# An antibody Fv on the helical face of a DUF1330 protein

The covered surface of this DUF1330 domain-containing protein from Pseudomonadota consisted mostly of helices rich in charged side chains, beside a phenylalanine patch extending onto neighbouring strands. The structures and binding outcomes described here were all predicted by computer, not measured.

Target sequence: MSDKVYVIANFEISNSEEFRNYEKGFFGILKKHGGEFITFDDTPEKIEGEELKGRVAMWTFNSKNEFDSWYNDEEYQKLSKDHRHPNSVMHNLSVIKSLG

Starting Fv: VH: EVQLVESGPALVKPTQTLTLTCSFSGFSLSFIQLEASWIRQPPGKALEWLALIEDIFGKEYITYSSSLKTRLTISKDTSKSQVVLTMTNMDPVDTATYYCARVYYDSIDGSEAADLWGRGTLVTVSS VL: QPVLTQPPSASGTPGQRVTISCSGSSSIKGIDGVSWYQQVPGTAPKLLIYGNNKRPSGVPDRFSGSKSATSASLAISGLQSEDEADYYCAAWESSDGDAAVFGGGTKLTVL

Predicted starting complex, target first:
């Protein structure tokens, strides 16, 4: 039985207009792999520890296999290479296990 | 299956303000990424673009037809799954069928198109 | 302000191939991202072609699109009586003005 996974990303956006092209294409590819978007926050409030820099976003997949299929999708990789990589700095992209 | 339905008055008097509502069904969570447009068509005439609203990650970007922008307001009501168009100071030349449409974005090459249209609503402006 | 020009009418007989042109005006720096819409009288427009030459699912392959620097073309092969409709081109990539512009439309008659 596959377990749900959560994806956490923290990244700074340097060119919002070009990054918007990544954002426009994100949801279609996410849904193609059974992913669901949870939330984002552009100004997370620090309570303790090191400050997060820029956007925090969260989404989910039904399993690690679906995350892998999404991340390695050629359509996603092209969208990311054209619009995300040149217009942002990724500080953390992590997959988190569900408690089940 | 996503559906769009326009609603509003069929008859408006000159100088009145028109308010049209586009109701979306079949995707409540897709409102975190929405591109929607209003287009009109006077009887027997060509399609004319009016407005675009893009709501991507909770940030709205709005563009109006340059010739009509002082008369147009577009907004989104996420709780009702609706996009609303307001057009002020209506005139008989504004008699048209008004359509709402979803705008599709192709992630491969960035091309866009209105891929889903409502059936339209005829608005007649007459004294 | 971009203007897209289409012939006001076109005609053909069943089985023929017809083309409909869409030309940019002198104020357009180029045509790209062209979409085509079919409108049967009394109905809403339906997307036929987007991104100059791509067909959405469910559109027959006898509809095709192409473009050059300042013009685009819709071709309909194997013309059928149900193809009698109005056809519109549009561009959705307006960086310095309106977000979209439609051509004036072409009424296709199937004889």
């Amino acid at each position: 039985m596959s377990d749900k996974v959560y994806v956490i990303a923290n990244f700074e956006i340097s060119n919002s207009e070009e990054f918007r092209n990544y954002e426009k294409g994100f949801f279609g590819i996410l849904k193609k792999h059974g992913g669901e978007f949870i939330t984002f926050d552009d100004t997370p409030e620090k309570i303790e520890g090191e400050e997060l820099k820029g956007r925090v976003a969260m989404w989910t997949f039904n399993s690690k296999n679906e995350f892998d299929s999404w991340y390695n999708d050629e359509e996603y990789q092209k969208l990311s290479k054209d619009h995300r990589h040149p217009n942002s700095v990724m500080h953390n992209l992590s997959v988190i296990k569900s408690l089940g | 299956e996503v559906q769009l339905v326009e609603s509003g008055p069929a008859l408006v008097k000159p100088t009145q303000t028109l308010t049209l509502t586009c109701s979306f069904s079949g995707f409540s969570l897709s409102f975190i990424q929405l591109e929607a447009s209003w287009i009109r068509q006077p009887p027997g005439k060509a399609l004319e673009w009016l407005a675009l609203i893009e709501d991507i990650f909770g940030k709205e970007y709005i563009t109006y037809s340059s010739s009509l922008k002082t008369r147009l307001t577009i907004s989104k009501d996420t709780s009702k799954s609706q996009v609303v168009l307001t057009m002020t100071n209506m005139d008989p030349v504004d008699t048209a069928t008004y359509y709402c449409a979803r705008v599709y974005y192709d992630s491969i090459d960035g091309s866009e198109a209105a891929d889903l249209w409502g059936r339209g609503t005829l608005v007649t402006v007459s004294s | 302000q971009p203007v897209l020009t289409q012939p006001p009418s076109a005609s053909g007989t069943p089985g023929q191939r017809v083309t409909i042109s869409c030309s940019g005006s002198s104020s357009i720096k180029g045509i790209d991202g062209v979409s085509w819409y079919q409108q049967v009288p009394g109905t809403a427009p339906k997307l036929l072609i987007y991104g100059n030459n791509k067909r959405p699912s469910g559109v027959p392959d006898r509809f095709s699109g192409s473009k050059s620097a300042t013009s685009a073309s819709l071709a309909i092969s194997g013309l059928q009586s149900e193809d009698e409709a109005d056809y519109y081109c549009a561009a959705w990539e307006s960086s310095d003005g309106d977000a979209a512009v439609f051509g004036g439309g072409t009424k296709l008659t199937v004889l």

Numbering is sequential along each chain, rather than following an antibody scheme. Binder residues are marked heavy or light. Each mutant was built on, and compared with, the current lead, the best design so far.

## The first and second heavy-chain loops

The first mutant carried heavy p.Leu34Phe, in CDR-H1, where leucine made no steady target contact. Its predicted binding improved, and it became the current lead. Phenylalanine made no steady contact either, but heavy Tyr61 gained a hydrogen bond to the backbone of target Ser16, while heavy Ser107 left target Ile29. The benefit was presumably indirect, perhaps through loop shape.

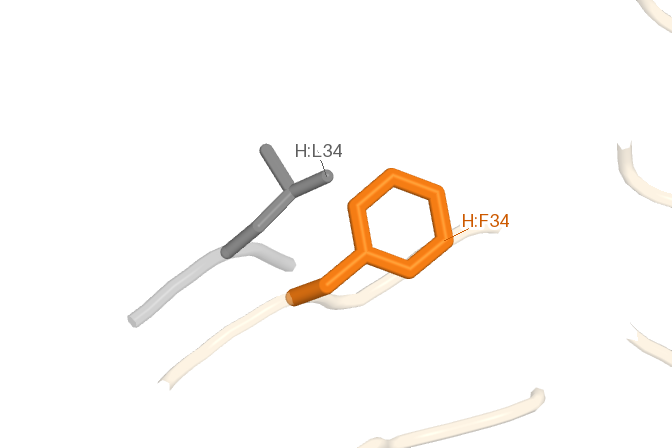
Heavy p.Leu34Phe, with the old side chain gray and the new orange; target residues, blue in the close-ups, are too distant to appear here. Throughout, dashed lines are the polar contacts of just the one model drawn; the text goes by what most predictions agree on, which may be fewer bonds.

Heavy p.Tyr61Phe, in CDR-H2, altered a tyrosine that bonded to the target's Ser16 backbone and lay against its Arg20. The mutant was expected to bind about the same and was not adopted. Phenylalanine lost the hydrogen bond but covered target Ser16, Glu17 and Arg20, suggesting that the hydroxyl was dispensable.

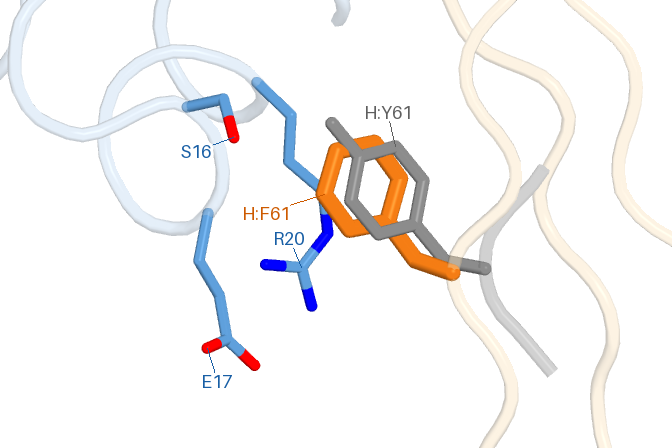
Heavy p.Tyr61Phe beside target Ser16, Glu17 and Arg20.

Heavy p.Phe57Gln replaced a CDR-H2 ring nestled among target Glu23, Phe27, Phe37, Phe40 and Arg55. With it installed, the Fv was predicted to be a far inferior binder. No reliable binding geometry emerged, probably because a polar amide could not replace a ring in this largely aromatic patch.

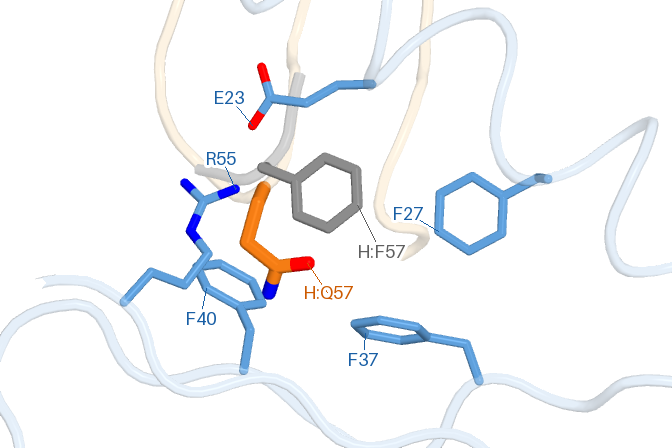
Heavy p.Phe57Gln, overlaid on the earlier pose, with target Glu23, Phe27, Phe37, Phe40 and Arg55.

## The third loop of each chain

Heavy p.Gly110Tyr added a side chain where CDR-H3 had no steady target contact. The mutant was computed to bind better and became the current lead. Tyrosine hydrogen-bonded to target Lys78 and Asp82 and rested against Leu79, Asp82 and His83, while heavy Ser107 engaged target Ile29 and Glu75. A ring with a polar tip seemed well suited to this mixed helical surface.

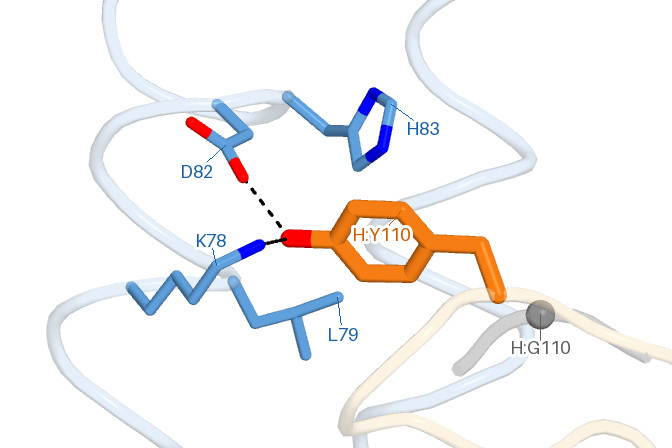
Heavy p.Gly110Tyr with target Lys78, Leu79, Asp82 and His83.

Light p.Ala99Thr changed a CDR-L3 residue lacking steady target contact. In predicted binding it was a neutral change, and it was set aside. Although heavy Gln33 gained a bond to the target's Lys24 backbone, threonine itself stayed out of the interface, which probably explained the indifference.

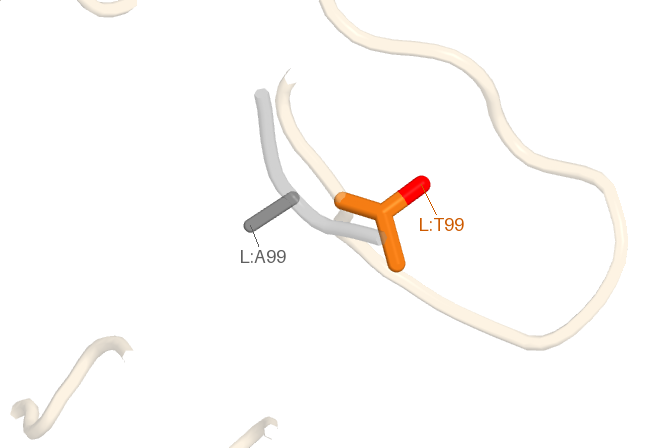
Light p.Ala99Thr, with no target residue near enough to draw.

Heavy p.Ser107His enlarged a CDR-H3 residue that touched target Gly25, Ile29 and Glu75, hydrogen-bonding to the last. Modelled binding was essentially unchanged, and the current lead stood. Histidine gave up Glu75 and lay along target Gly25, Gly28 and Ile29, while heavy Phe31 reached target Phe40. These gains may have offset the loss.

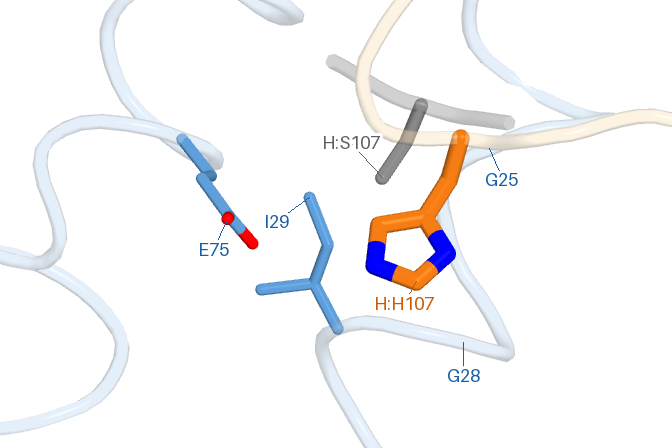
Heavy p.Ser107His near target Gly25, Gly28, Ile29 and Glu75.

## The aromatic contacts and target Lys24

Heavy p.Ile32Tyr/p.Tyr61Phe/p.Tyr110Met changed three sites together. Heavy Ile32 had touched target Phe27, Phe37 and Phe40; heavy Tyr61, target Ser16, Glu17 and Arg20; and heavy Tyr110, the target helix from Lys78 to His83. The mutant was expected to bind worse. The pose shifted: heavy Tyr32 kept only target Phe27, heavy Phe61 retained its neighbours without the hydrogen bond, and heavy Met110 merely grazed target Lys24 and Gly25. Since heavy Phe61 had been neutral earlier, suspicion fell on the other edits, which could not be separated.

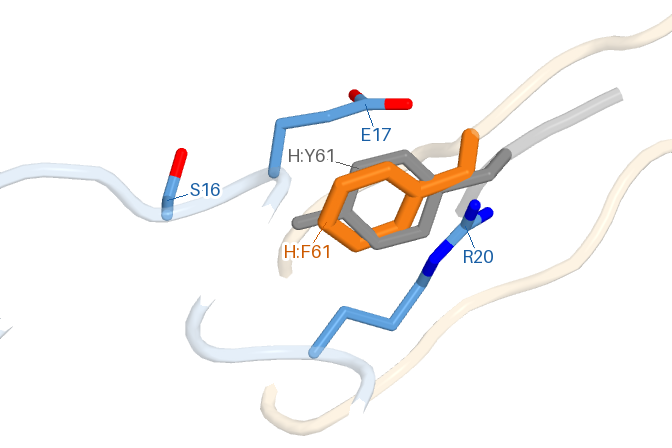
Heavy p.Tyr61Phe, one edit of the triple mutant, with target Ser16, Glu17 and Arg20.

Heavy p.Tyr61Thr removed the ring spanning target Ser16, Glu17 and Arg20. The prediction was an inferior binder. Threonine hydrogen-bonded to Arg20 but reached neither of the others, and heavy Tyr110 lost its bond to target Lys78. A new polar contact apparently did not repay the lost ring surface.

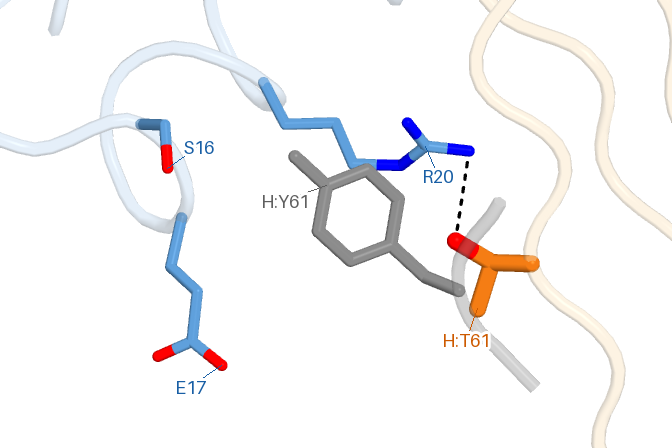
Heavy p.Tyr61Thr beside target Ser16, Glu17 and Arg20.

Heavy p.Tyr110Lys replaced the tyrosine lying on target Leu79 and His83 and bonded to Lys78 and Asp82. This mutant was computed to bind worse. Lysine kept only a hydrogen bond to His83, forming no salt bridge with Asp82, and heavy Tyr61 and Tyr105 lost their bonds to the target backbone. A flexible chain seemed a poor substitute for a broad ring.

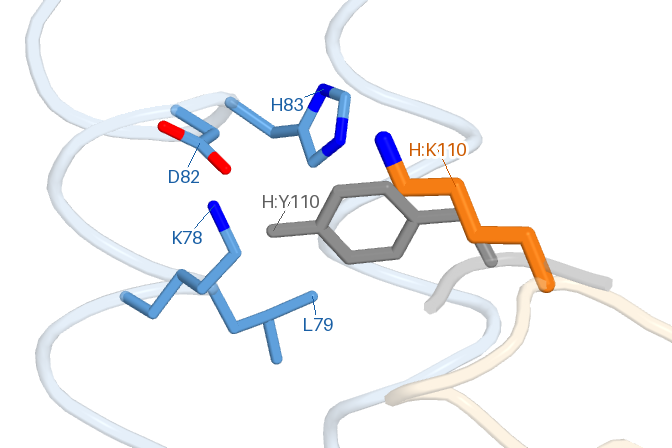
Heavy p.Tyr110Lys with target Lys78, Leu79, Asp82 and His83.

Heavy p.Ile32Leu moved the branch point of a CDR-H1 side chain touching target Phe27, Phe37 and Phe40. It was a predicted improvement and entered the current lead. Leucine touched the same rings, and heavy Ser107 lost its bond to target Glu75. The contacts did not explain the gain, though a closer fit was possible.

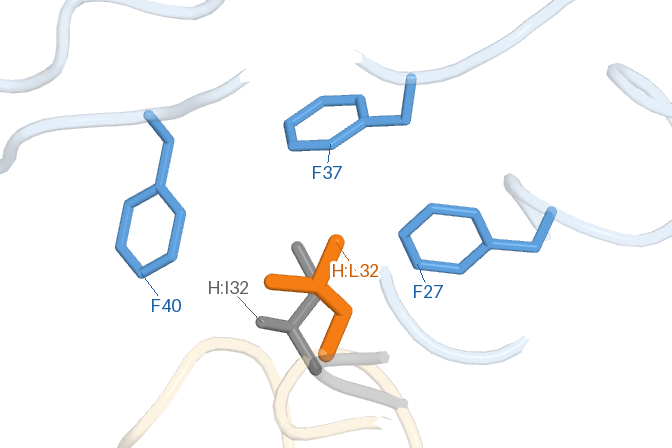
Heavy p.Ile32Leu against target Phe27, Phe37 and Phe40.

Heavy p.Glu35Met removed a CDR-H1 carboxylate that formed a salt bridge with target Lys24. Carrying it, the binder was impaired in modelled binding. Methionine still leaned on the lysine but could not pair with its charge, the likely cost. Heavy Lys59 and Tyr61 also lost hydrogen bonds to target Ser16.

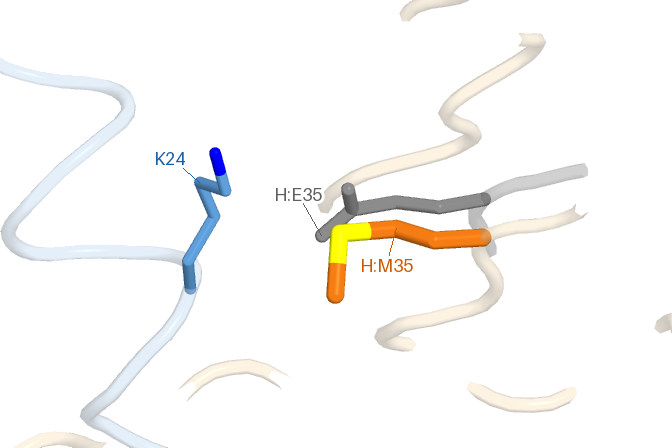
Heavy p.Glu35Met beside target Lys24.

## The helical flanks and the phenylalanine patch

Heavy p.Ser107Thr added a methyl group to a serine resting on target Gly25 and Ile29. The mutant was expected to bind far worse. Threonine bonded to target Glu75 but left Ile29, while heavy Leu32 lost target Phe40 and heavy Phe57 lost target Arg55. Heavy Lys59 gained a salt bridge to target Asp42 but approached the like-charged Arg55. In this background, the small edit seemed to unsettle distant contacts.

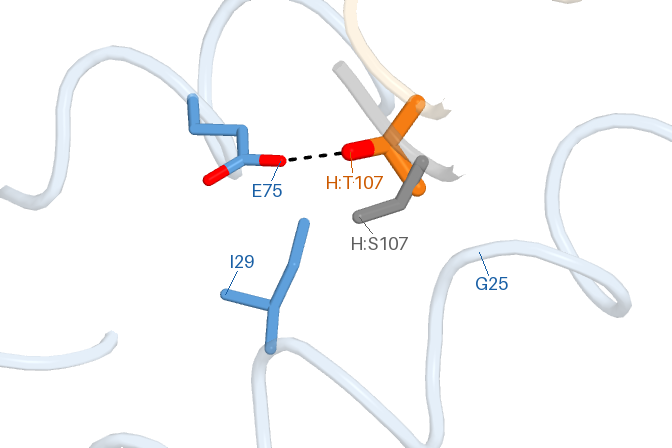
Heavy p.Ser107Thr near target Gly25, Ile29 and Glu75.

Heavy p.Tyr61Ile put a branched aliphatic group in place of the ring over target Ser16, Glu17 and Arg20. The Fv was predicted to be a much inferior binder. Isoleucine touched only Arg20, suggesting that hydrophobicity without a ring's reach and flat face was insufficient.

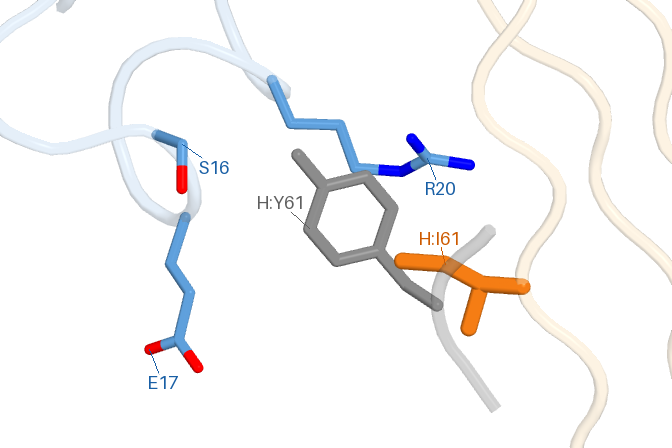
Heavy p.Tyr61Ile beside target Ser16, Glu17 and Arg20.

Heavy p.Ser107Gln lengthened the residue on target Gly25 and Ile29. The mutant was computed to bind about equally well and was not kept. Glutamine held the same contacts. Together with histidine, it suggested that size alone had not been threonine's difficulty.

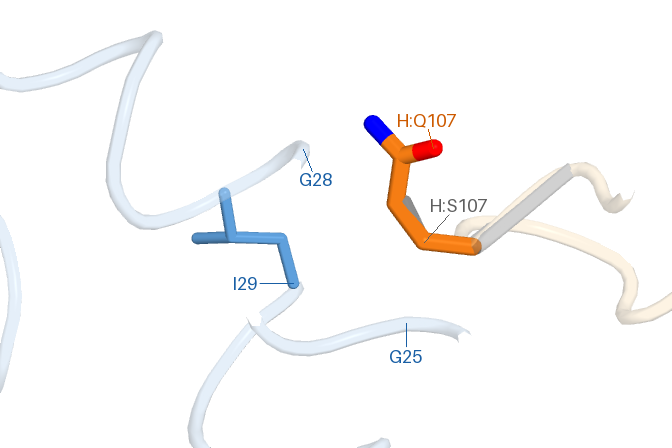
Heavy p.Ser107Gln near target Gly25, Gly28 and Ile29.

Heavy p.Phe57Leu/p.Tyr61Leu/p.Ser107Thr altered, respectively, the contacts with the target's phenylalanine patch, its Ser16 to Arg20 stretch, and its Gly25 and Ile29. The result was a large predicted setback. No dependable pose was found. Losing both rings was a plausible cause, but threonine had also been costly alone, so blame could not be apportioned.

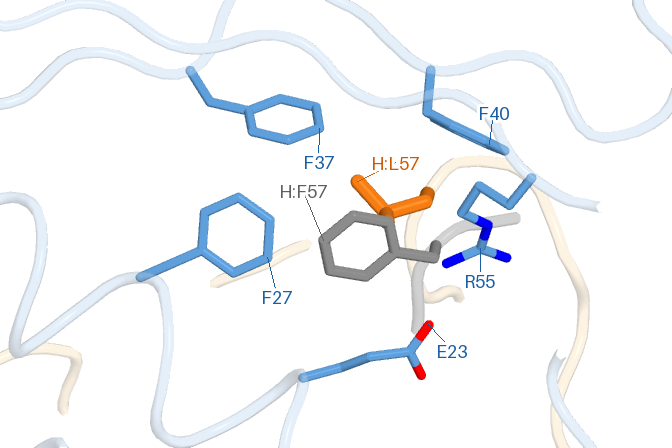
Heavy p.Phe57Leu, one edit of the triple mutant, with target Glu23, Phe27, Phe37, Phe40 and Arg55.

Heavy p.Gln33Val/p.Ser107Thr/p.Ile108Leu spanned two loops. The glutamine had touched target Lys24 and Phe27, bonding to the Lys24 backbone; the serine had touched target Gly25 and Ile29, and the isoleucine target Glu75. Predicted binding improved, and all three edits entered the current lead. Valine kept both neighbours without the hydrogen bond, leucine stayed on Glu75, and heavy Tyr105 gained packing against target Asn21. Threonine now bonded to Glu75 while retaining Gly25 and Ile29. Its companions may have helped it fit, but no single edit could be credited.

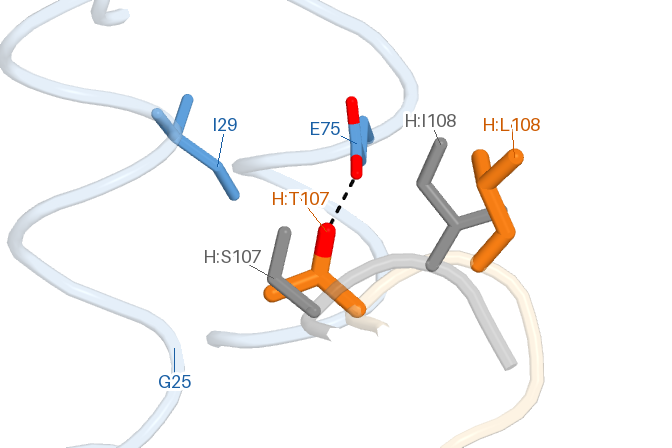
Heavy p.Ser107Thr/p.Ile108Leu near target Gly25, Ile29 and Glu75.

Heavy p.Phe57Gly/p.Lys59Thr/p.Thr107His replaced the ring in the target's phenylalanine patch, a lysine brushing target Ser16, and the threonine on target Gly25, Ile29 and Glu75. The mutant was expected to bind far worse. Histidine preserved its predecessor's contacts, but heavy Gly57 only skimmed target Phe27 and Phe40, and heavy Thr59 scarcely reached Phe40, which heavy Leu32 lost. The missing ring was the likeliest cause, although it was not isolated here.

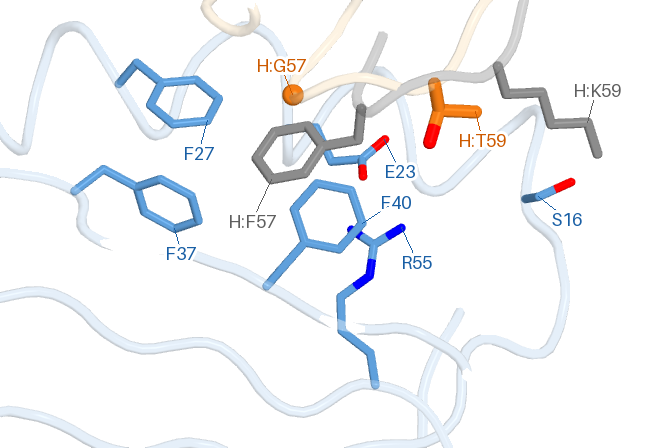
Heavy p.Phe57Gly/p.Lys59Thr with target Ser16, Glu23, Phe27, Phe37, Phe40 and Arg55.

Heavy p.Tyr61Asn substituted a short amide for the ring along target Ser16, Glu17 and Arg20. The prediction was a far inferior binder. Asparagine touched only Arg20; heavy Val33 and Phe57 lost target Phe27, and heavy Leu32 lost target Phe40. The ring may therefore have helped seat the binder on the phenylalanine patch as well.

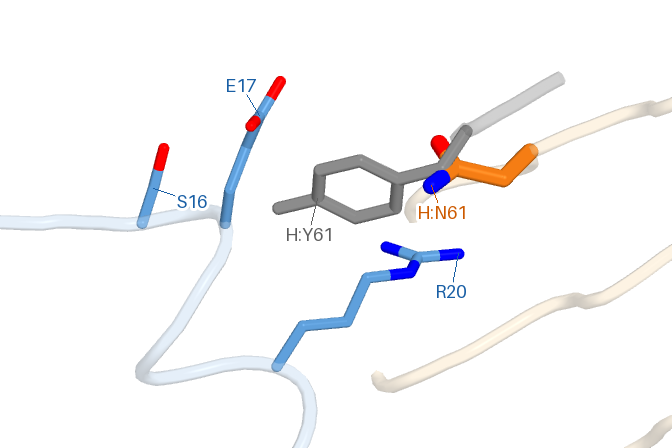
Heavy p.Tyr61Asn beside target Ser16, Glu17 and Arg20.

## The assembled interface

The best design carried heavy p.Ile32Leu/p.Gln33Val/p.Leu34Phe/p.Ser107Thr/p.Ile108Leu/p.Gly110Tyr and an unchanged light chain. It was predicted to bind far better than the starting Fv, through a confidently modelled interface.

Final Fv: VH: EVQLVESGPALVKPTQTLTLTCSFSGFSLSFLVFEASWIRQPPGKALEWLALIEDIFGKEYITYSSSLKTRLTISKDTSKSQVVLTMTNMDPVDTATYYCARVYYDTLDYSEAADLWGRGTLVTVSS VL: QPVLTQPPSASGTPGQRVTISCSGSSSIKGIDGVSWYQQVPGTAPKLLIYGNNKRPSGVPDRFSGSKSATSASLAISGLQSEDEADYYCAAWESSDGDAAVFGGGTKLTVL

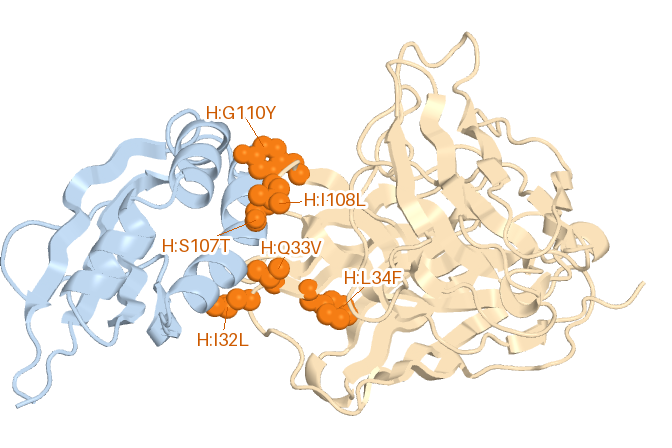
The final complex, with the target pale blue, the binder pale orange and side chains differing from the start as orange spheres.

The predictions favored hydrophobic cover for the target's phenylalanine patch, supplied by phenylalanine at heavy 57 and leucine at heavy 32, with heavy Val33 alongside. They favored an aromatic ring, tyrosine or phenylalanine, at heavy 61 across target Ser16 to Arg20, and tyrosine at heavy 110 against target Lys78 to His83. Target Lys24 paired with heavy Glu35, Glu54 and Glu112, and target Arg20 also with heavy Glu54, although only the acid at heavy 35 was tested. Heavy Tyr105, never varied, lay along target Asn21, Lys24 and Gly25.

Heavy 107 accepted several polar side chains, but threonine was favored only in company with heavy Val33 and Leu108. The changes to avoid, by these predictions, were removing the rings at heavy 57, 61 or 110 and neutralizing heavy Glu35.